Target, a Rap1a immunity protein domain-containing protein from a Rhodospirillaceae bacterium: MGTIAMRRLLTVLLCLTPAVAAAQSATTGKDGYELFIQCDSDNSAFNQGVCLGYLGALVDLEAATAEPDFCVPADEPLSVLQRAYVAAFQSGGIPRGTSATAAALQILAAAFPCQ

Starting antibody Fv: VH: QVQLQESGAELVRPGASVKLSCKASGYTLTFDAINWVKQRPGQGLEWIGNILPFLGNINYNQKFKDKATLTVDKSSNTAYIQLSSPTSEDSAVYYCTRSVGSRTYWGQGTTLTVSA VL: DIQLTQSPALMSASPGEKVTMTCSASSSIGNVYWYQQKPRSSPKPWIYLTSNLISGVPARFSGSGSGTSYSLTISSMEAEDAATYYCQQRNYKLGTFGGGTKLELK

Here is the predicted structure of the unmutated complex.
């Protein structure tokens, strides 16, 4: 009676389940230059989605903050934020090694100062 | 359609400082890197430098660091390049360009002639 | 600083020939941009992000590459393709250009 055969079948079935992509850690450590490459690669729907999603999440977080460090107008297209992020890196305004979060916060604070 | 209008051709004497302009229309320059490019007759493209108005940073090609000064006047939406102590080596077409994501828009070019 | 080296500096091709020119970077870059320039004209954007044709560029043109090695290919040379082609990188603070490849009609 195949208890070993059932364990082997279950092992194979578990190996054949589509891996939920091994969950990224809560802190991805995304490099600011990596995000710049993705923002500058508008010929890829995936990279475009990563770029706009990353910047949009920071805007939403800041809009929920009582004392925000930057003030993006409510109807501002995310493409304008994308342009600011790309231009800051292309111009050498952000040191290599800056995290994507630190870079984006610095860039958005410069691009959209609060009154 | 041309969104960058450069100043007209210039003829200057050696040593007489010259300032070329690049006026944007239909948008503000705040979020675009404005680049300047030199091309001497029969030669390739040389990147001079860029300026990014909202961040306030300016970068120069080391070859041009003592020759060129880049500025932007936000109120007139105009970028400038000033060339100090021009010589015949500075006779060229000067282009301004703006980078908008993956796309680049070119001005029509300004011919500078430095008389002997 | 990243240097771009274009090869060959000068080449000729007969109508119908396949043309390939290269752009080599001194260190890894993400993408290149290609420009076509004809005499007495400003450079025209031609290929962006390595492989994407600007609107109006004939389908016989293609771009490819990654890392330090990039190329522009014309599948079948036509007389109107005679021009100088420049590559550019923009993945660092400098907008560096290659030295150009002049393509002549044989």
């Amino acid at each position: 009676m195949g208890t070993i055969a059932m364990r082997r079948l279950l092992t194979v079935l578990l190996c054949l389940t589509p891996a939920v992509a091994a969950a990224q850690s809560a802190t991805t450590g995304k490099d600011g230059y990596e995000l710049f490459i993705q923002c500058d690669s508008d010929n890829s729907a995936f990279n475009q989605g990563v770029c706009l999603g990353y910047l949009g999440a920071l805007v939403d977080l800041e809009a929920a903050t009582a004392e925000p460090d930057f003030c993006v107008p409510a109807d501002e297209p995310l493409s304008v934020l994308q342009r600011a992020y790309v231009a800051a890196f292309q111009s050498g305004g952000i040191p290599r090694g800056t995290s994507a979060t630190a870079a984006a916060l610095q860039i958005l604070a410069a691009a959209f100062p609060c009154q | 359609q041309v969104q960058l209008q450069e100043s007209g051709a210039e003829l200057v004497r050696p040593g007489a400082s010259v300032k070329l302009s690049c006026k944007a229309s239909g948008y503000t320059l705040t979020f675009d890197a404005i680049n300047w490019v030199k091309q001497r007759p029969g030669q390739g493209l040389e990147w001079i430098g860029n300026i990014l108005p909202f961040l306030g940073n300016i970068n120069y090609n080391q070859k041009f660091k003592d020759k060129a000064t880049l500025t932007v006047d936000k109120s007139s939406n105009t970028a400038y390049i000033q060339l100090s102590s021009p010589t015949s080596e500075d006779s060229a077409v000067y282009y301004c360009t703006r980078s908008v994501g993956s796309r680049t828009y070119w001005g029509q070019g300004t011919t500078l002639t430095v008389s002997a | 600083d990243i240097q771009l080296t274009q090869s060959p500096a000068l080449m000729s091709a007969s109508p119908g020939e396949k043309v390939t020119m290269t752009c080599s970077a001194s260190s890894s870059i993400g993408n290149v941009y290609w420009y076509q320039q004809k005499p007495r004209s400003s450079p025209k954007p031609w290929i962006y992000l390595t492989s994407n044709l600007i609107s109006g560029v004939p389908a016989r043109f293609s771009g490819s590459g990654s890392g330090t090695s990039y190329s522009l290919t014309i599948s079948s040379m036509e007389a109107e393709d005679a021009a100088t082609y420049y590559c550019q990188q923009r993945n660092y603070k400098l907008g560096t250009f290659g030295g150009g490849t002049k393509l002549e009609l044989k």

The site was largely helical. Heavy Phe31 and heavy Phe54 covered a hydrophobic patch of target Val80, Ala84, Ile107, Ala110, Ala111 and Phe112, while other CDR-H2 residues surrounded target Ser91. CDR-H3 reached target Arg83 and, with the light chain, the acidic pair Asp40 and Asp42.

Binder residues are marked heavy or light and numbered sequentially along each chain; unmarked residues are the target's. All structures and effects on binding were computed, not measured.

In round 1, under heavy L52W and light K93G, the interface was predicted to become much stronger. Heavy Leu52 had rested on target Ala87, Ala88 and Ser91; the tryptophan traded Ala88 for Gln90. Light Lys93 had lain against Gly92, whereas the glycine made a backbone-to-backbone hydrogen bond with Gln90, perhaps helped by its flexibility. Neither swap was tested alone, and both entered the baseline, the best design so far.

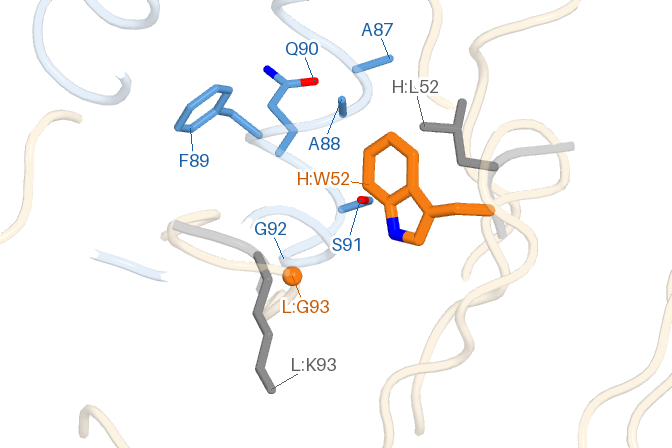
Heavy L52W and light K93G by target Ala87 through Gly92, with old side chains gray, new ones orange and target residues blue. These views use one predicted model apiece and draw its polar contacts as dashes; a bond that most other predictions lack is treated as absent in the text.

Heavy A33L, applied in round 2, yielded a far looser binder in the prediction. The CDR-H1 alanine had made no lasting contact, and the leucine reached target Gln90 and Ser91. However, the pose shifted, heavy Trp52 lost Gln90 and heavy Phe54 lost Ile107. The leucine and tryptophan may have competed for space. The swap was dropped.

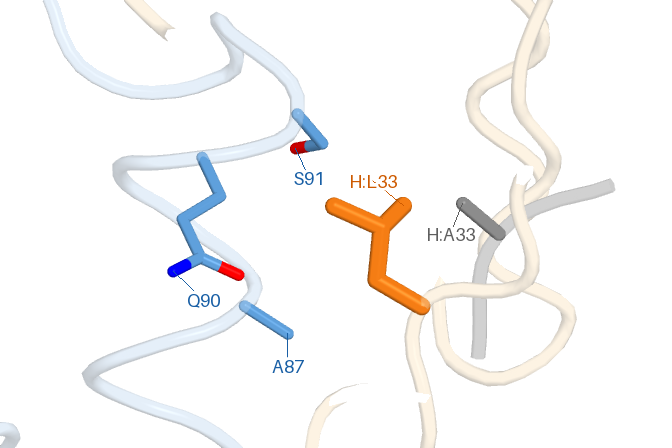
Heavy A33L by target Ala87, Gln90 and Ser91.

When heavy F31L and light Y92R went in for round 3, predicted affinity fell sharply. Heavy Phe31 had covered target Val80, Arg83, Ala84 and Ala111, and light Tyr92 had leaned on target Tyr33 and Arg96. With both rings replaced, the complex could not be modelled reliably, so no new contacts explained the loss. Neither swap was kept.

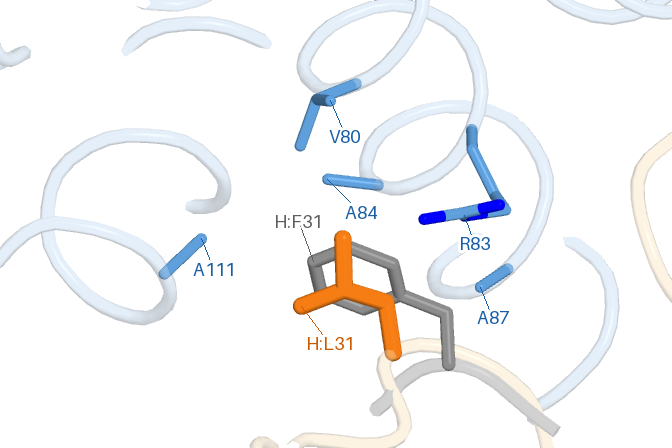
Heavy F31L by target Val80, Arg83, Ala84 and Ala111.

Under heavy F31Y and heavy N59L, in round 4, the computed interface became much weaker. The first added a hydroxyl to the ring on the hydrophobic patch; the second removed an amide that had hydrogen-bonded to the backbone of target Ser91. Either could have been costly, but no dependable pose emerged, and the baseline stood.

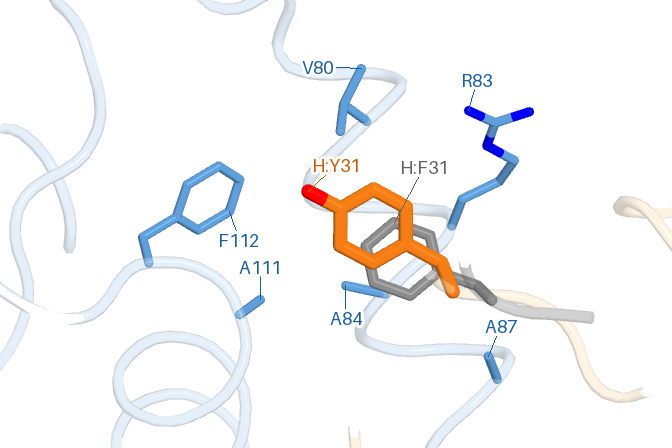
Heavy F31Y by target Val80, Arg83, Ala111 and Phe112.

Round 5 applied heavy N57D alone and yielded a far looser predicted binder. The asparagine had sat against target Ser91, while the aspartate variant could not be placed with confidence. Because the two side chains are nearly the same shape, the new negative charge was a plausible cause. The asparagine stayed.

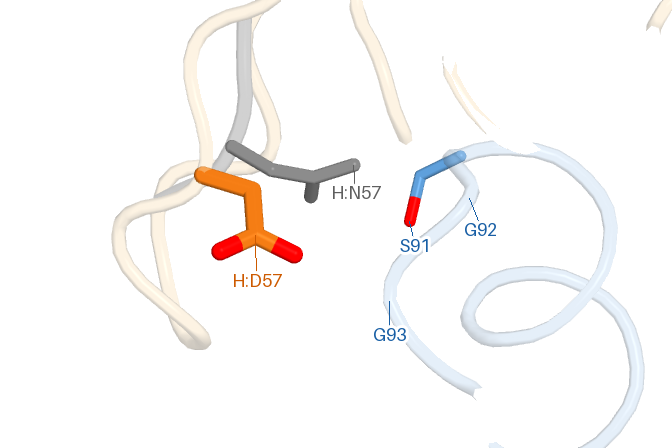
Heavy N57D by target Ser91, Gly92 and Gly93.

With heavy F31I and light L49K in round 6, expected affinity fell. Light Leu49 had only grazed target Asp40 and Asp42, and the lysine formed salt bridges to both. Heavy Ile31 kept Arg83 and Ala84 but lost the phenylalanine's contacts with Val80 and Ala111. Lost hydrophobic coverage may have outweighed the new charge pairs, though the effects were not separated. Both swaps were discarded.

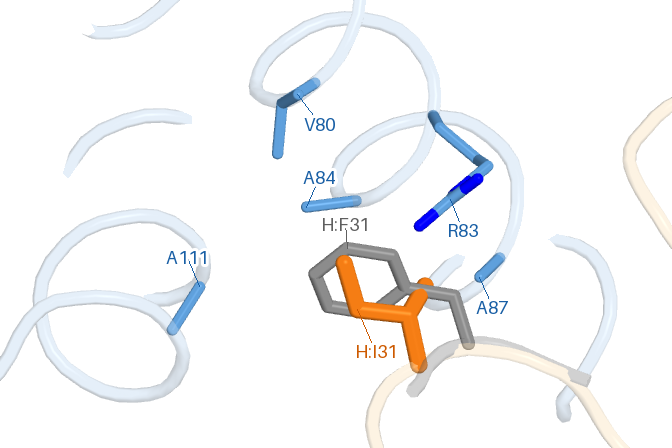
Heavy F31I by target Val80, Arg83, Ala84 and Ala111.

Under round 7's heavy W52L and light Y92N, the modelled interface became stronger. Back to leucine, heavy position 52 held target Ala87 and Ser91 and released Gln90, which now hydrogen-bonded to the backbone of heavy Gly101 instead of light Gly93. Light Asn92 gave up the tyrosine's packing on target Tyr33 and Arg96, only brushing Gly92 and Arg96, but neighbouring light Asn91 gained a hydrogen bond to Arg96. The smaller side chains may have let the loops settle differently. Both were carried forward, along with light K93G.

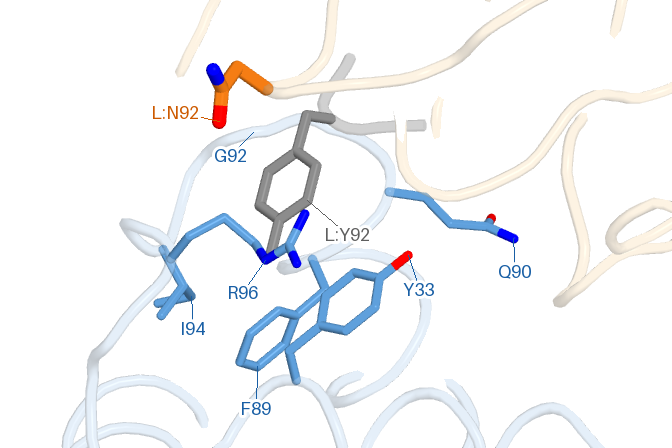
Light Y92N by target Tyr33, Gly92 and Arg96.

Heavy A33L, applied to this new baseline in round 8, yielded a much tighter predicted binder. Once more the leucine reached target Gln90 and Ser91 where alanine had no steady partner, and only the bond from light Asn91 to Arg96 was lost. The contrast with round 2 suggested that heavy Leu52 left room that the tryptophan had occupied, although light position 92 also differed. The swap joined the baseline.

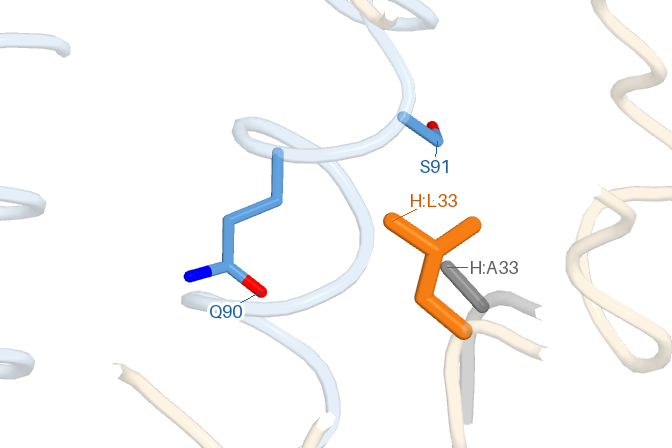
Heavy A33L by target Gln90 and Ser91.

When round 9 introduced heavy S102R and light G93R, computed affinity fell. Heavy Ser102 had hydrogen-bonded to target Asp40. The arginine bridged to Asp42 instead, while heavy Arg103 lost its own bridge there, so one charge pair merely replaced another. Light Arg93 pressed on Ser91 and Gly92, which the glycine had only skimmed. The cost could not be assigned to either swap, and neither was retained.

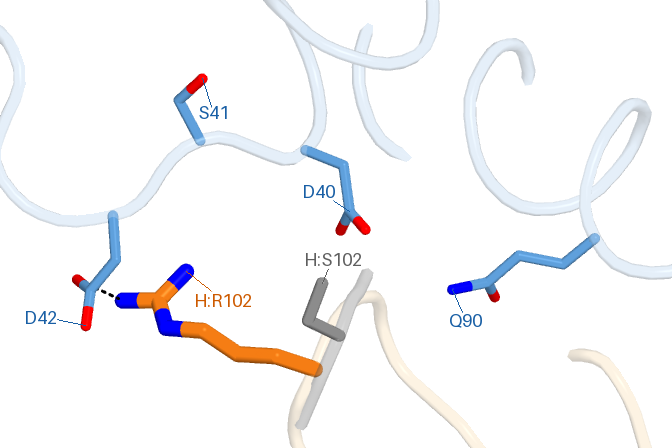
Heavy S102R by target Asp40, Ser41 and Asp42.

Under heavy I34M and heavy V100F, in round 10, the predicted interface became neither clearly stronger nor weaker. Heavy position 34 made no steady contact with either side chain. Heavy Val100 had touched target Arg83, and the phenylalanine spread onto Gln82 and Val86 as well. CDR-H3 backbone hydrogen bonds were rearranged, including loss of the one to Gln90, which may have offset the added packing. The baseline was unchanged.

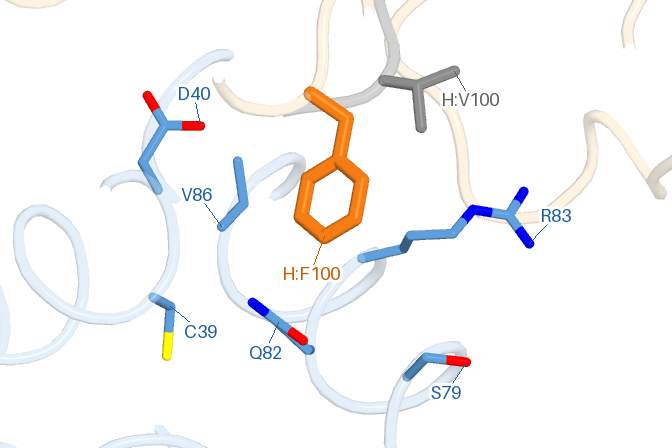
Heavy V100F by target Gln82, Arg83 and Val86.

Heavy G101T, in round 11, yielded a binder computed to be about equivalent to the baseline. The threonine preserved the glycine's backbone hydrogen bond to target Gln90 and added packing against Gln82, Arg83 and Val86. As in the previous round, covering this surface brought no evident benefit, and the glycine remained.

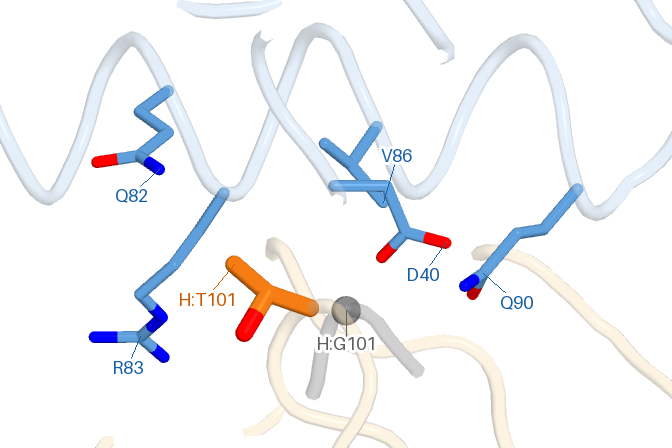
Heavy G101T by target Gln82, Arg83, Val86 and Gln90.

When heavy F54Y and light N52S went in for round 12, predicted affinity roughly held. Heavy Tyr54 kept the ring's contacts with target Ala84, Ile107, Ala110 and Ala111 and added a hydrogen bond to the Ala84 backbone. Light Ser52 bonded to Asn43, as the asparagine had. Both swaps appeared to preserve existing roles, and neither was adopted.

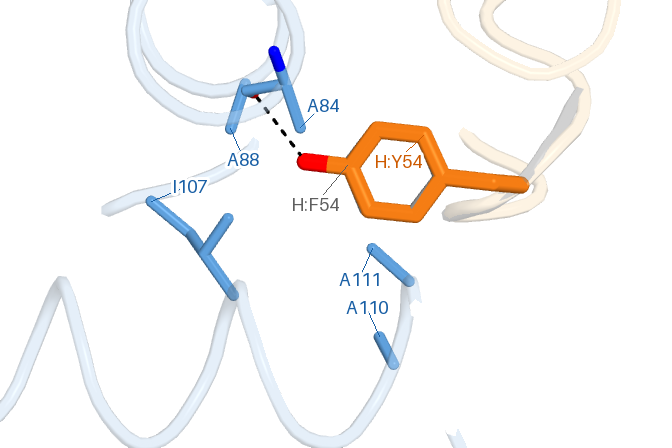
Heavy F54Y by target Ala84, Ile107, Ala110 and Ala111.

Under heavy D32R, in round 13, the interface was predicted to become far weaker. Heavy Asp32 had formed a salt bridge with target Arg83. The arginine put a positive charge against that same residue, and heavy Val100 lost its contact there. Turning attraction into repulsion was the likely cause, even though heavy Arg98 no longer lay close to Arg83. The aspartate was kept.

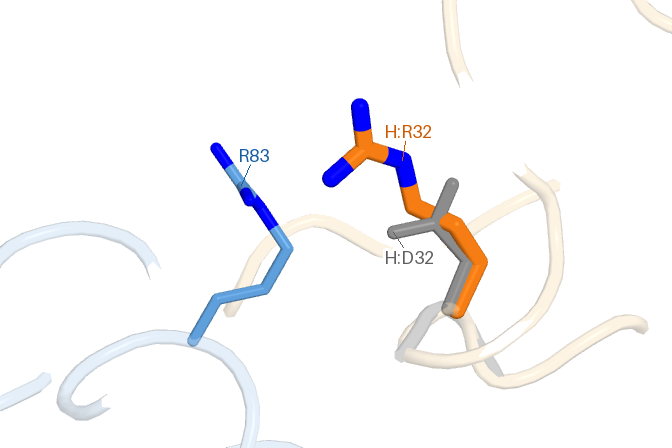
Heavy D32R by target Arg83.

Round 14's heavy N57V yielded a predicted binder about level with the baseline. The asparagine had hydrogen-bonded to the backbone and side chain of target Ser91, whereas valine simply rested against it. Those bonds therefore seemed dispensable, supporting charge as the problem in round 5, albeit on an earlier baseline. The swap was not carried forward.

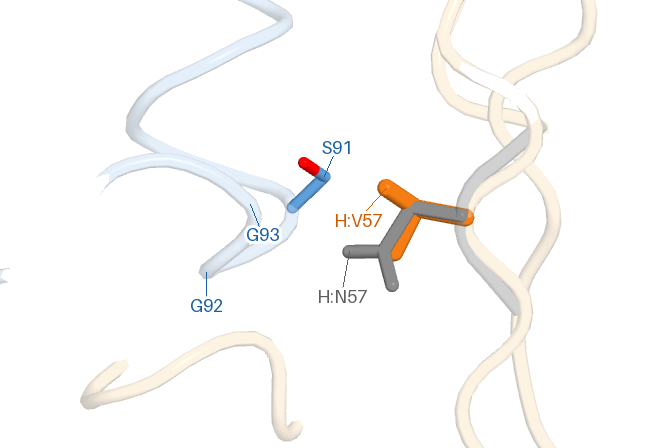
Heavy N57V by target Ser91, Gly92 and Gly93.

With heavy S102D in round 15, expected affinity stayed about the same. The serine's hydrogen bonds to target Asp40 disappeared, and the aspartate sat near that like charge. The contacts did not explain why this was tolerated. The baseline kept its serine.

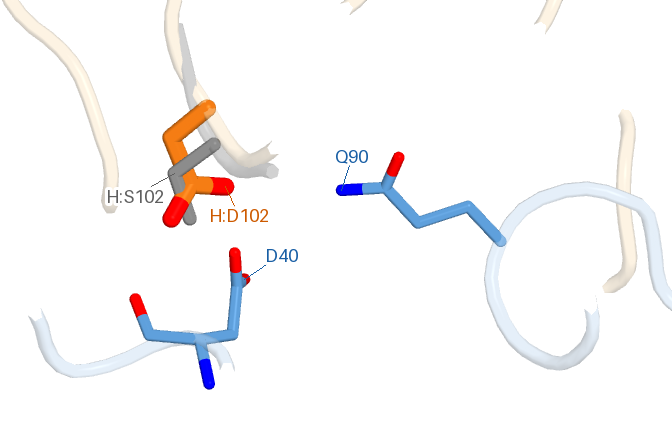
Heavy S102D by target Asp40 and Gln90.

The best design overall came from round 8 and carried heavy A33L, light Y92N and light K93G. Its interface was modelled with confidence, and its predicted binding was far better than that of the starting Fv.

Final design: VH: QVQLQESGAELVRPGASVKLSCKASGYTLTFDLINWVKQRPGQGLEWIGNILPFLGNINYNQKFKDKATLTVDKSSNTAYIQLSSPTSEDSAVYYCTRSVGSRTYWGQGTTLTVSA VL: DIQLTQSPALMSASPGEKVTMTCSASSSIGNVYWYQQKPRSSPKPWIYLTSNLISGVPARFSGSGSGTSYSLTISSMEAEDAATYYCQQRNNGLGTFGGGTKLELK

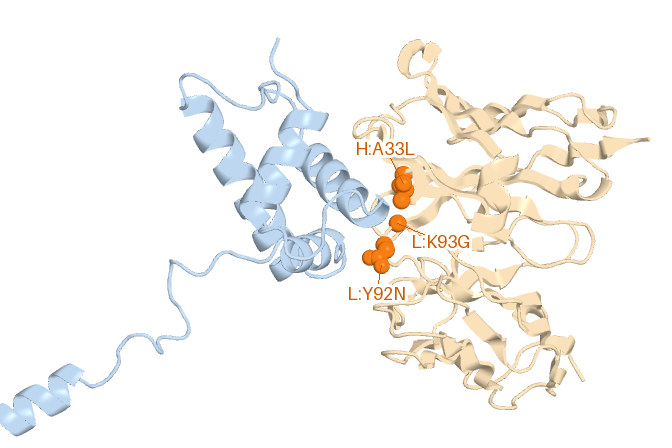
The whole final complex, with the target pale blue, the binder pale orange and side chains that differ from the start as orange spheres.

For this target, the predictions favored aromatic rings over the hydrophobic patch: phenylalanine at heavy 31, and phenylalanine or tyrosine at heavy 54. Every design that replaced heavy Phe31 fared worse, though each carried a second swap. Around target Gln90 and Ser91, they favored leucines at heavy 33 and heavy 52, alongside the small light Asn92 and light Gly93, neither of which was tested alone. They also favored aspartate at heavy 32 to pair with target Arg83, and a neutral side chain, asparagine or valine, at heavy 57.

The clearest things to avoid were arginine at heavy 32, aspartate at heavy 57 and, apparently, heavy Leu33 combined with heavy Trp52. Extra CDR-H3 packing on target Gln82 and Val86 brought no predicted gain, and both double swaps that introduced salt bridges to the target's Asp40 and Asp42 region lowered predicted affinity.